Designing a minibinder for a Chloroflexota glutaredoxin

A phenylalanine stood out at this site. It lay in a loop of the target, a glutaredoxin from Chloroflexota, and met a cluster of aromatic and aliphatic side chains from the 88-residue starting minibinder. All structures and binding effects described here were computed, and none should be taken as a laboratory finding.

Target sequence: MNARKQRIGAEEAWQMLSQAKEVYVVNGRKIQHWQPDETNKEAILAKAIGRSGNLRAPTIKIGDSYIVGFNEALYEEMM

Starting binder: RNREIEILHLSEDENEYFALLFYKDGKPALIVFDPDKGKAYIFWGGKRFVIDFERYRNMSDEEIMKELKKIALKDGFEPVEASFKYYQ

Predicted structure:
């Protein structure tokens, strides 16, 4: 599997993100946080999916949490 | 911090991150290369260590990755079997 070059559309992204207990999405200095369910699906995807229609990079799972986008302080805290 | 870590997605159309998963002293370490800033980060033990790769513009992705692995091994980080599965 070559995670570095995958394109992940909104449907596949939701199948991944909805399995986590927590989802964090980084937009610049702003970090938003949800416990994913059907009521917040559209809100999560609106932030997690880029203009290309694909899941933003990087995306990692630490414990029960997904992190979409890169933020040094968040990665430091979660690690 | 012995949380399980999975690297799931590293690129979108125009931005390609590299991430490597290692262990040191029984704790996971995540090494991330940020192509926009030309920097690599080692996250381990609730700390962040920064490596400046300003010259990465003249290095291929494979060369940068090889250098990051070399730095990690020199500092006592050990590769993680799962990261090889998800890493190019």
């Amino acid at each position: 599997m070559n995670a570095r070059k995958q394109r992940i559309g909104a449907e596949e992204a939701w199948q991944m993100l909805s399995q986590a207990k927590e989802v964090y999405v980084v937009n610049g200095r702003k970090i938003q946080h949800w416990q994913p369910d059907e009521t917040n699906k559209e809100a999560i995807l609106a932030k997690a999916i880029g203009r290309s229609g694909n899941l933003r990079a990087p995306t990692i799972k630490i414990g029960d949490s997904y992190i979409v986008g890169f933020n040094e302080a968040l990665y430091e805290e979660m690690m | 911090r012995n949380r399980e870590i999975e690297i799931l997605h590293l690129s979108e159309d125009e931005n390609e991150y590299f991430a490597l998963l290692f262990y040191k002293d029984g704790k996971p370490a995540l090494i991330v290369f940020d192509p926009d800033k030309g920097k690599a980060y080692i996250f381990w033990g609730g700390k962040r260590f920064v490596i400046d790769f300003e010259r990465y513009r003249n290095m291929s992705d494979e060369e940068i990755m090889k250098e990051l692995k070399k730095i990690a091994l020199k500092d006592g980080f050990e590769p993680v079997e799962a990261s090889f599965k998800y890493y190019q």

That residue was the target's Phe70, and the binder reached it with Tyr17, Val32, Tyr41 and Phe43. The binder's first strand made backbone hydrogen bonds with the target's Thr59 and Lys61, while its Arg48 formed salt bridges with Glu72 and Glu76 on a target helix.

A script chose the mutations, all of them in the binder. Each candidate was built from the best design so far and compared with it.

Candidate 1. Ile5Phe, Ile7Thr and Met65Trp together were predicted to be damaging and were dropped. The binder could no longer be placed reliably on the target. Ile5 had rested against the target's Ile62 and Met79, Ile7 had grazed Thr59 and Ile60, and Met65 had made no lasting contact. Bulkier side chains or a more polar first strand might have disturbed the fit, but no single mutation could be blamed.

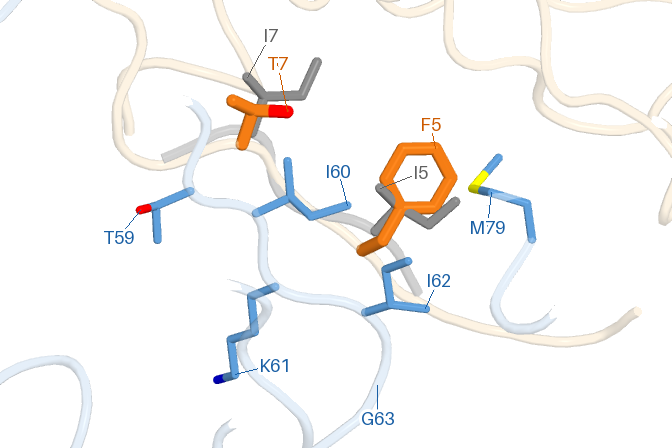
Ile5Phe and Ile7Thr near the target's Thr59, Ile60, Ile62 and Met79, with old side chains in gray, new ones in orange and target residues in blue. Here and below, any dashes link polar atoms that lie close in one sampled model; the text counts only contacts that most of the models share.

Candidate 2. Phe18Trp, Phe43Tyr and Tyr86Phe gave a predicted loss, so the starting design stayed. The binder's position was again uncertain. Of the mutated residues, only Phe43 had held steady contacts, with the target's Phe70, Glu72, Tyr75, Glu76 and Met79. A hydroxyl might have been hard to bury there, though the other mutations could equally have upset the binder's fold.

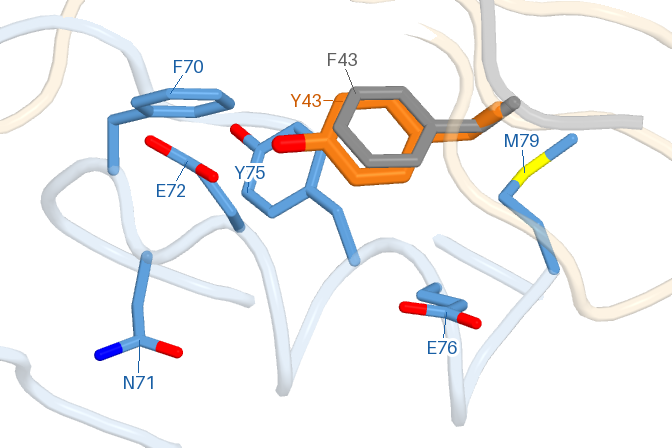
Phe43Tyr, laid onto the earlier design's pose, beside the target's Phe70, Glu72, Tyr75, Glu76 and Met79.

Candidate 3. Glu12Asp brought a large predicted gain and was carried forward. In this binder loop, glutamate had hydrogen-bonded to the backbone of the target's Ala57. Aspartate kept that bond and also nestled against Arg56 and Ala57. The shorter side chain probably allowed a closer fit with the same charge. The gain came even though the binder's Lys37 lost its salt bridge to the target's Glu72, and Val32 its contact with Tyr75.

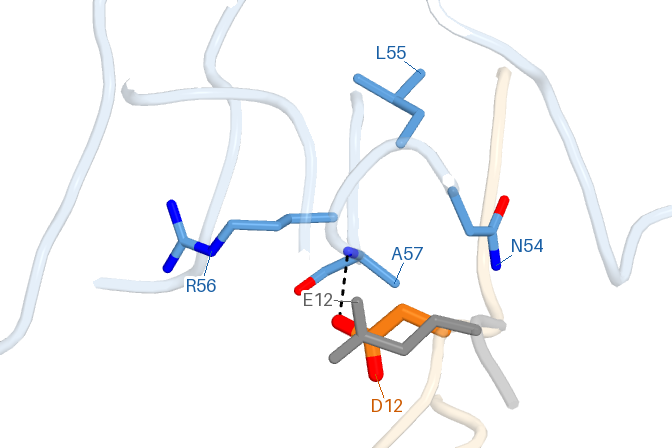
Glu12Asp beside the target's Leu55, Arg56 and Ala57.

Candidate 4. His9Ile left predicted binding about unchanged and was not kept. On the binder's first strand, isoleucine preserved the backbone pairing with the target's Thr59 and the contacts with Ile8 and Ala57. It gave up histidine's hydrogen bond to the Leu55 backbone but reached Lys5 and Gln6. A strand-friendly hydrophobic residue seemed to be an even trade for the polar ring.

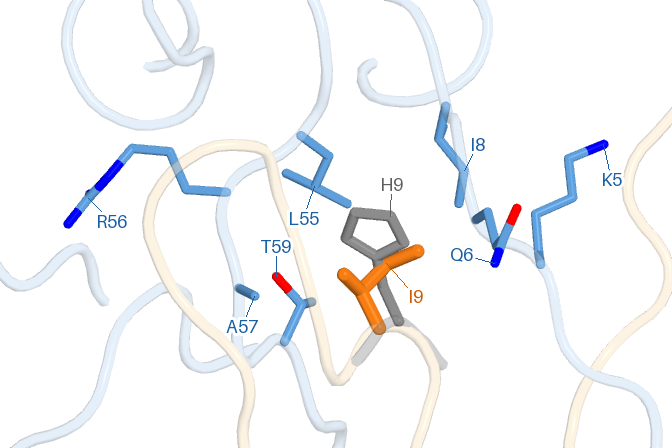
His9Ile among the target's Lys5, Gln6, Ile8, Leu55, Ala57 and Thr59.

Candidate 5. With Tyr17Lys, predicted binding was reduced, and tyrosine stayed. Its ring, on the binder's second strand, had covered the target's Ala57, Pro58 and Phe70, whereas lysine reached only Phe70. A thin, flexible chain was probably a poor substitute for a flat ring on this nonpolar surface.

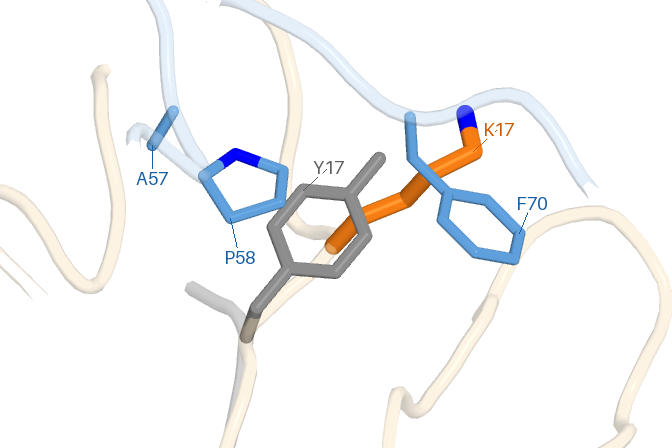
Tyr17Lys next to the target's Ala57, Pro58 and Phe70.

Candidate 6. His9Ile combined with Ala72Met was predicted to be advantageous, and both joined Asp12 in the best design so far. Ile9 again paired with the target's Thr59 and lay against Gln6, Ile8 and Ala57. Position 72, in the binder's helix, had no lasting target contact as either residue. Since His9Ile alone had been neutral, methionine apparently contributed, by itself or with Ile9. It may have filled space within the binder, but its contacts offered no explanation.

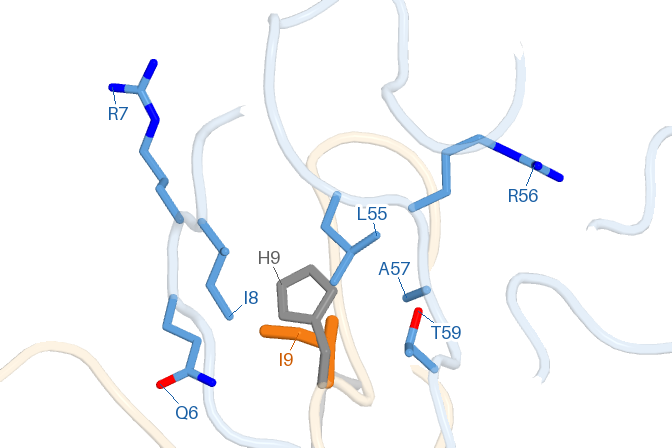
His9Ile with the target's Gln6, Ile8, Ala57 and Thr59.

Candidate 7. Leu10Phe, Asp13Ser and Phe18Tyr produced a predicted loss and were discarded. The side chain at binder position 10 moved from the target's Ala3 to Pro58 and Ile60, while Tyr18 picked up Ala3. Ser13 lost aspartate's hydrogen bond to the target's Ser52, and the binder's Tyr17 slipped off Ala57. Crowding from the new ring or removal of the acid could have been responsible.

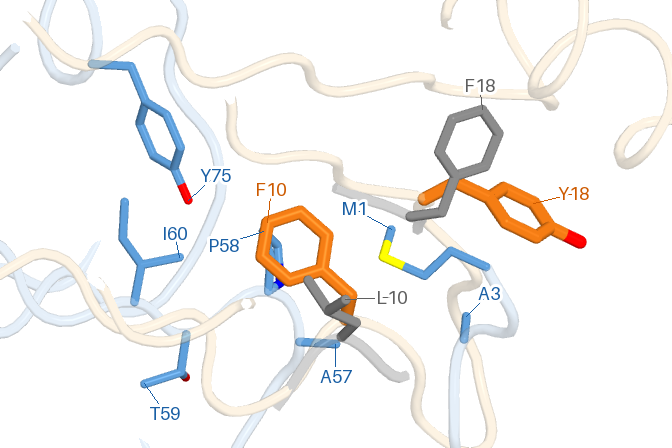
Leu10Phe and Phe18Tyr near the target's Ala3, Pro58 and Ile60.

Candidate 8. Ala82Pro and Phe84Tyr were predicted to be tolerated, without enough benefit to be adopted. Both lay in the binder's C-terminal tail. Position 82 stayed clear of the target, and the ring at 84 shifted from the target's Arg4 to Ala3, apparently exchanging one peripheral contact for a similar one.

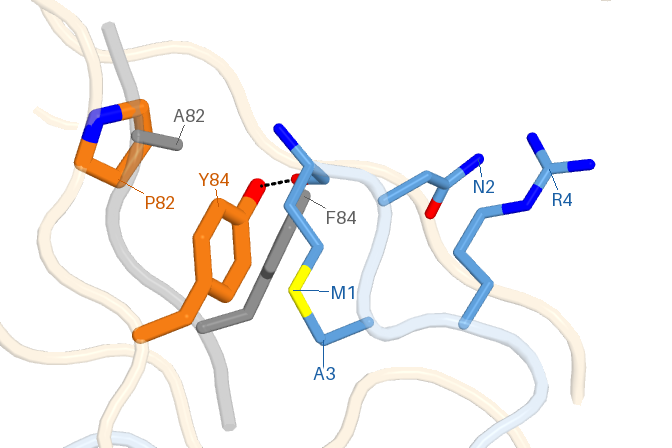
Phe84Tyr and Ala82Pro with the target's Met1, Asn2, Ala3 and Arg4.

Candidate 9. Glu4Asp with Phe84Met made little predicted difference, and neither was retained. Binder residue 4 bonded to the target's Gly63 through its backbone, which shortening the side chain left intact. Met84 lost the ring's contact with the target's Arg4, suggesting that this contact contributed little or was offset elsewhere.

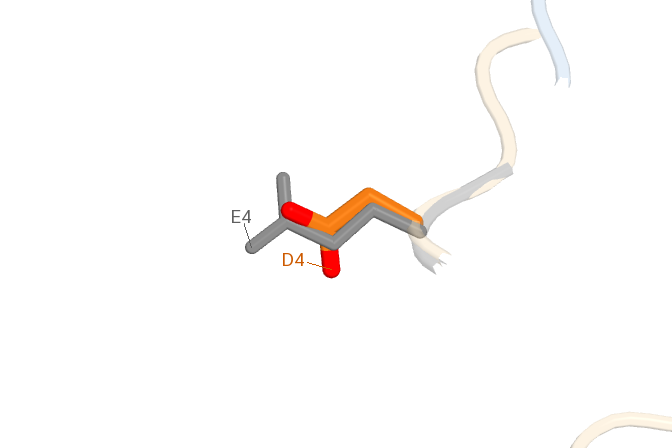
Glu4Asp, with no target residue near enough to be drawn.

Candidate 10. Ile9Ala, Leu10Phe and Tyr86Asp were predicted to be severely damaging and were set aside. Ala9 kept the backbone bond to the target's Thr59 but lost isoleucine's contacts with Gln6, Ile8 and Ala57. Phe10 again turned toward Pro58, Asp86 lost tyrosine's faint contact with Arg4 and Gln6, and the binder's Tyr17 left Phe70. Backbone pairing probably needed side-chain support, although the mutations' effects could not be separated.

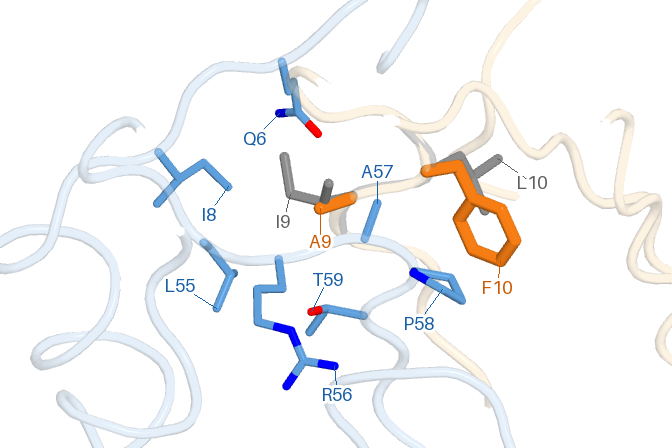
Ile9Ala and Leu10Phe among the target's Gln6, Ile8, Ala57, Pro58 and Thr59.

Candidate 11. Tyr41Ala, Phe43Trp and Gly46Phe led to a large predicted loss, and all were rejected. The binder's Tyr41 had leaned on the target's Phe70 and hydrogen-bonded to Glu72, while alanine only brushed Glu72. Trp43 reached the same residues as phenylalanine had, and Phe46 merely grazed Glu76. Uncovering Phe70 was a plausible cause, but a larger ring at 43 or the loss of a loop glycine might also have strained the binder.

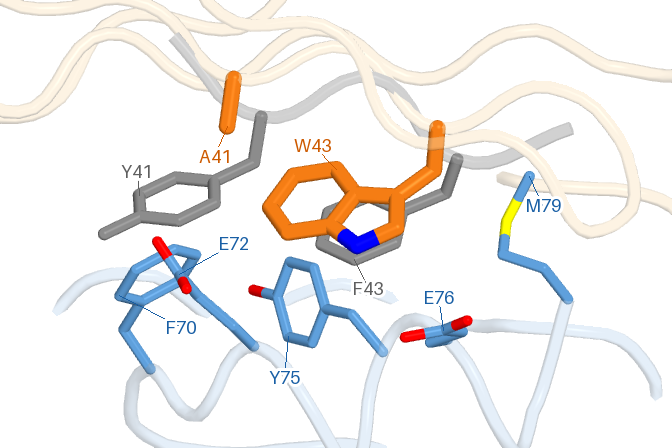
Phe43Trp and Tyr41Ala facing the target's Phe70, Glu72, Tyr75, Glu76 and Met79.

Candidate 12. After Leu10Arg and Ser11Thr, predicted binding was sharply reduced, and the pair went no further. Leu10 and Ser11 had lain against the target's Ala3 and Lys5, respectively, and their replacements made only glancing contacts. The binder's Tyr17 also lost Ala57, and a new salt bridge from Asp13 to the target's Arg7 did not compensate. This loop may have had little room for larger residues, or for positive charge near such a basic part of the target.

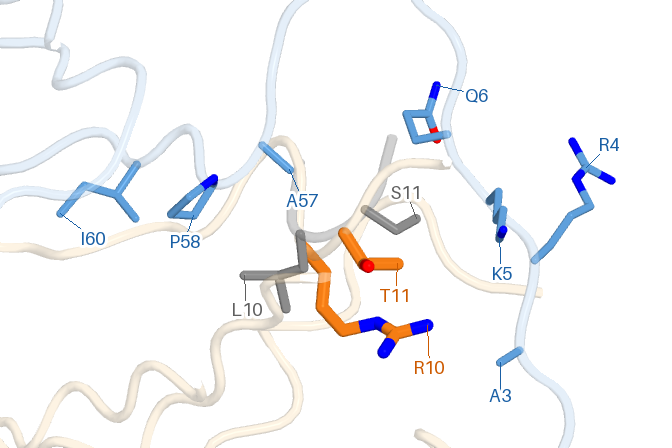
Leu10Arg and Ser11Thr near the target's Ala3, Lys5, Ala57 and Pro58.

Candidate 13. Ala19Ile and Glu81Lys were neutral in the prediction and were not taken up. Ile19, on the binder's second strand, only skimmed the target's Pro58 and Ile60, and Lys81 lost glutamate's slight contact with Met1. Neither position seemed engaged enough for added bulk or reversed charge to matter.

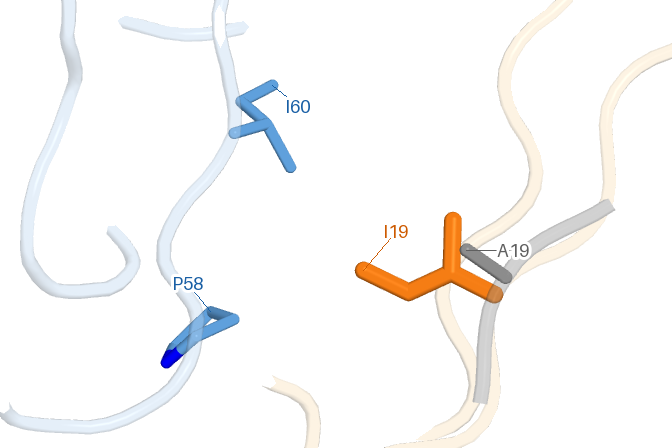
Ala19Ile near the target's Pro58 and Ile60.

Candidate 14. Ile5Val was predicted to be tolerated but offered no gain, so isoleucine remained. Both residues touched the target's Met79 from the binder's first strand. Valine has the same branched, hydrophobic character, and the missing carbon appeared dispensable.

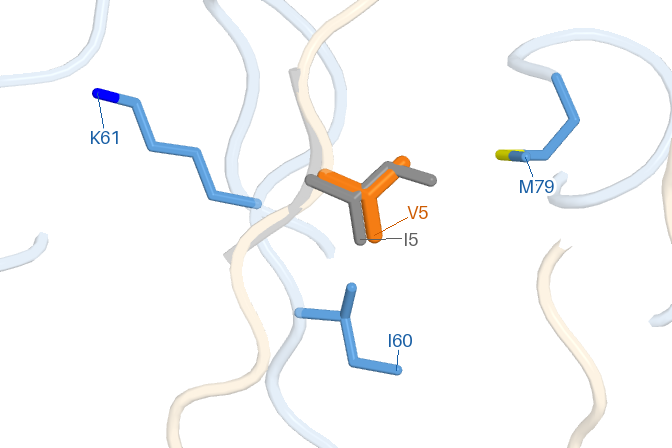
Ile5Val beside the target's Ile60, Lys61 and Met79.

Candidate 15. Ser83Lys had no clear effect on predicted binding, and the best design so far stood. Neither serine nor lysine made a stable target contact from this spot in the binder's tail, which probably left the added charge in solvent.

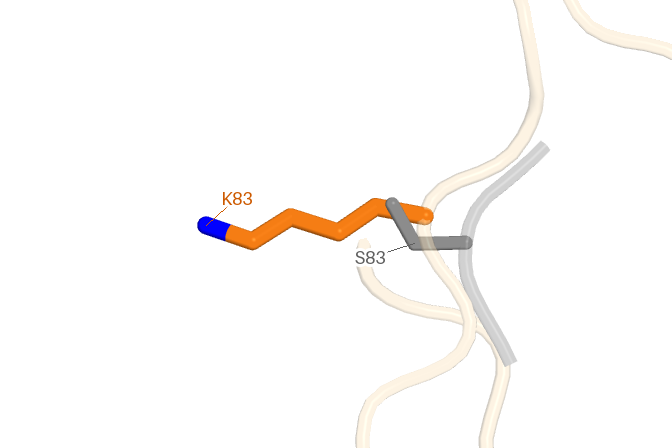
Ser83Lys, with no target residue close enough to show.

Candidate 16. For Glu6Met and Val32Met, predicted binding was essentially unchanged, and both were left out. Met6 kept the backbone bond to the target's Lys61 and added side-chain contact with Lys61 and Tyr66. Met32 held Phe70 but traded Tyr75 for Pro58 and Ile60, while the binder's Tyr17 lost Ala57. The added hydrophobic contacts may simply have offset those lost.

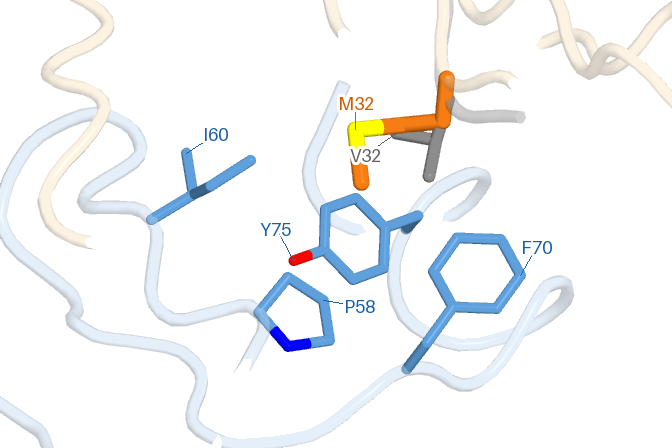
Val32Met among the target's Pro58, Ile60, Phe70 and Tyr75.

Candidate 17. Tyr17Met was predicted to be damaging and was not kept. Like lysine, methionine touched the target's Phe70 but missed Ala57 and Pro58. The binder also shifted, and its Ile9 lost the target's Gln6. Since charged and nonpolar chains both fell short, the breadth of the ring was probably what mattered.

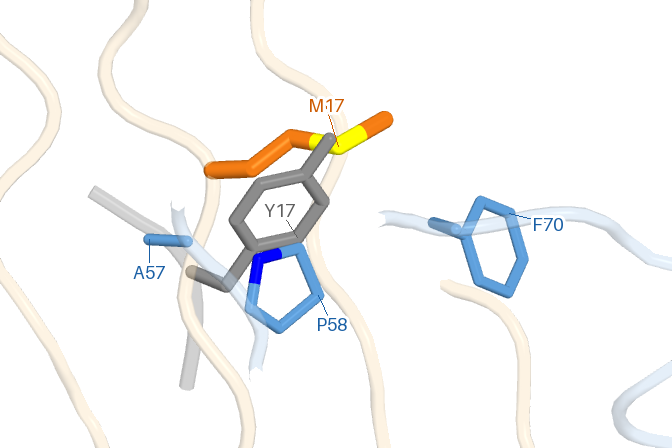
Tyr17Met beside the target's Ala57, Pro58 and Phe70.

Candidate 18. With Pro35Val, Ser83Lys and Phe84Tyr, predicted binding was improved, and all were kept. Val35, in a binder loop, lightly touched the target's Arg4, where proline had made no steady contact. Lys83 stayed clear, and Tyr84 again favored Ala3 over Arg4. The binder's Leu10 gained a backbone hydrogen bond with the target's Ala3 and contact with Arg4. The tail mutations had appeared earlier in neutral candidates, so removing the proline may have helped the binder settle, but Pro35Val was never tried alone.

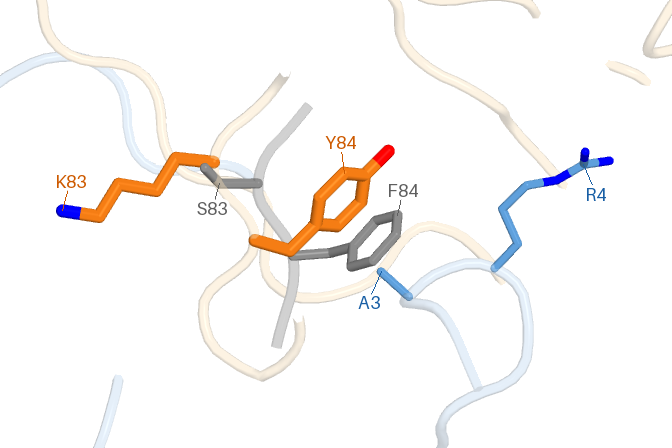
Phe84Tyr and Ser83Lys with the target's Ala3 and Arg4.

That candidate was the best overall. It carried His9Ile, Glu12Asp, Pro35Val, Ala72Met, Ser83Lys and Phe84Tyr. Its interface was modelled with confidence, and its predicted binding was far better than that of the starting design.

Final binder: RNREIEILILSDDENEYFALLFYKDGKPALIVFDVDKGKAYIFWGGKRFVIDFERYRNMSDEEIMKELKKIMLKDGFEPVEAKYKYYQ

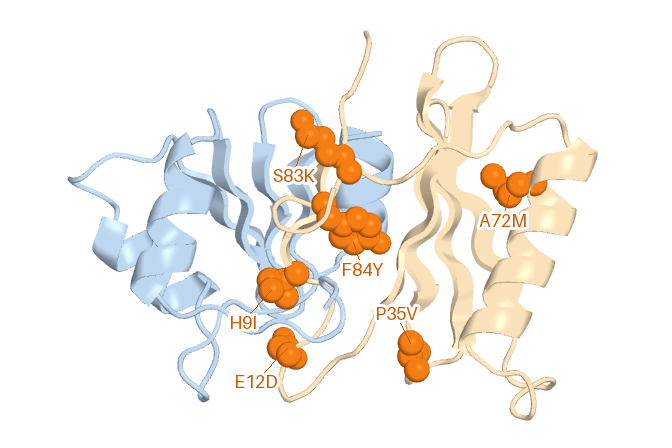
The whole final complex, with the target in pale blue, the binder in pale orange and side chains that differ from the start as orange spheres.

For this target, the predictions favored a binder strand paired with the backbone at Thr59 and Lys61, supported by a substantial side chain, isoleucine or histidine, at binder position 9. The following loop did best with leucine at 10, serine at 11 and a short acid at 12, set against the target's Arg56 and Ala57. In the final model, the binder's Asp13, Glu14 and Glu16 also met the target's basic Arg7, Arg51 and Arg4, respectively.

Around the target's Phe70, the predictions favored aromatic cover: Tyr17 spanning Ala57 and Pro58, with Tyr41 and Phe43 extending toward the helix, where the binder's Arg48 paired with Glu72 and Glu76. The evidence was firmest for Asp12 and Tyr17, whose positions were tested singly.

The clearest thing to avoid was a flexible chain in place of Tyr17. Shrinking binder positions 9 or 41, enlarging 10 and altering Phe43 also accompanied predicted losses, though always alongside other mutations. Conservative swaps at 4 and 5 and several changes in the tail were predicted to be tolerated.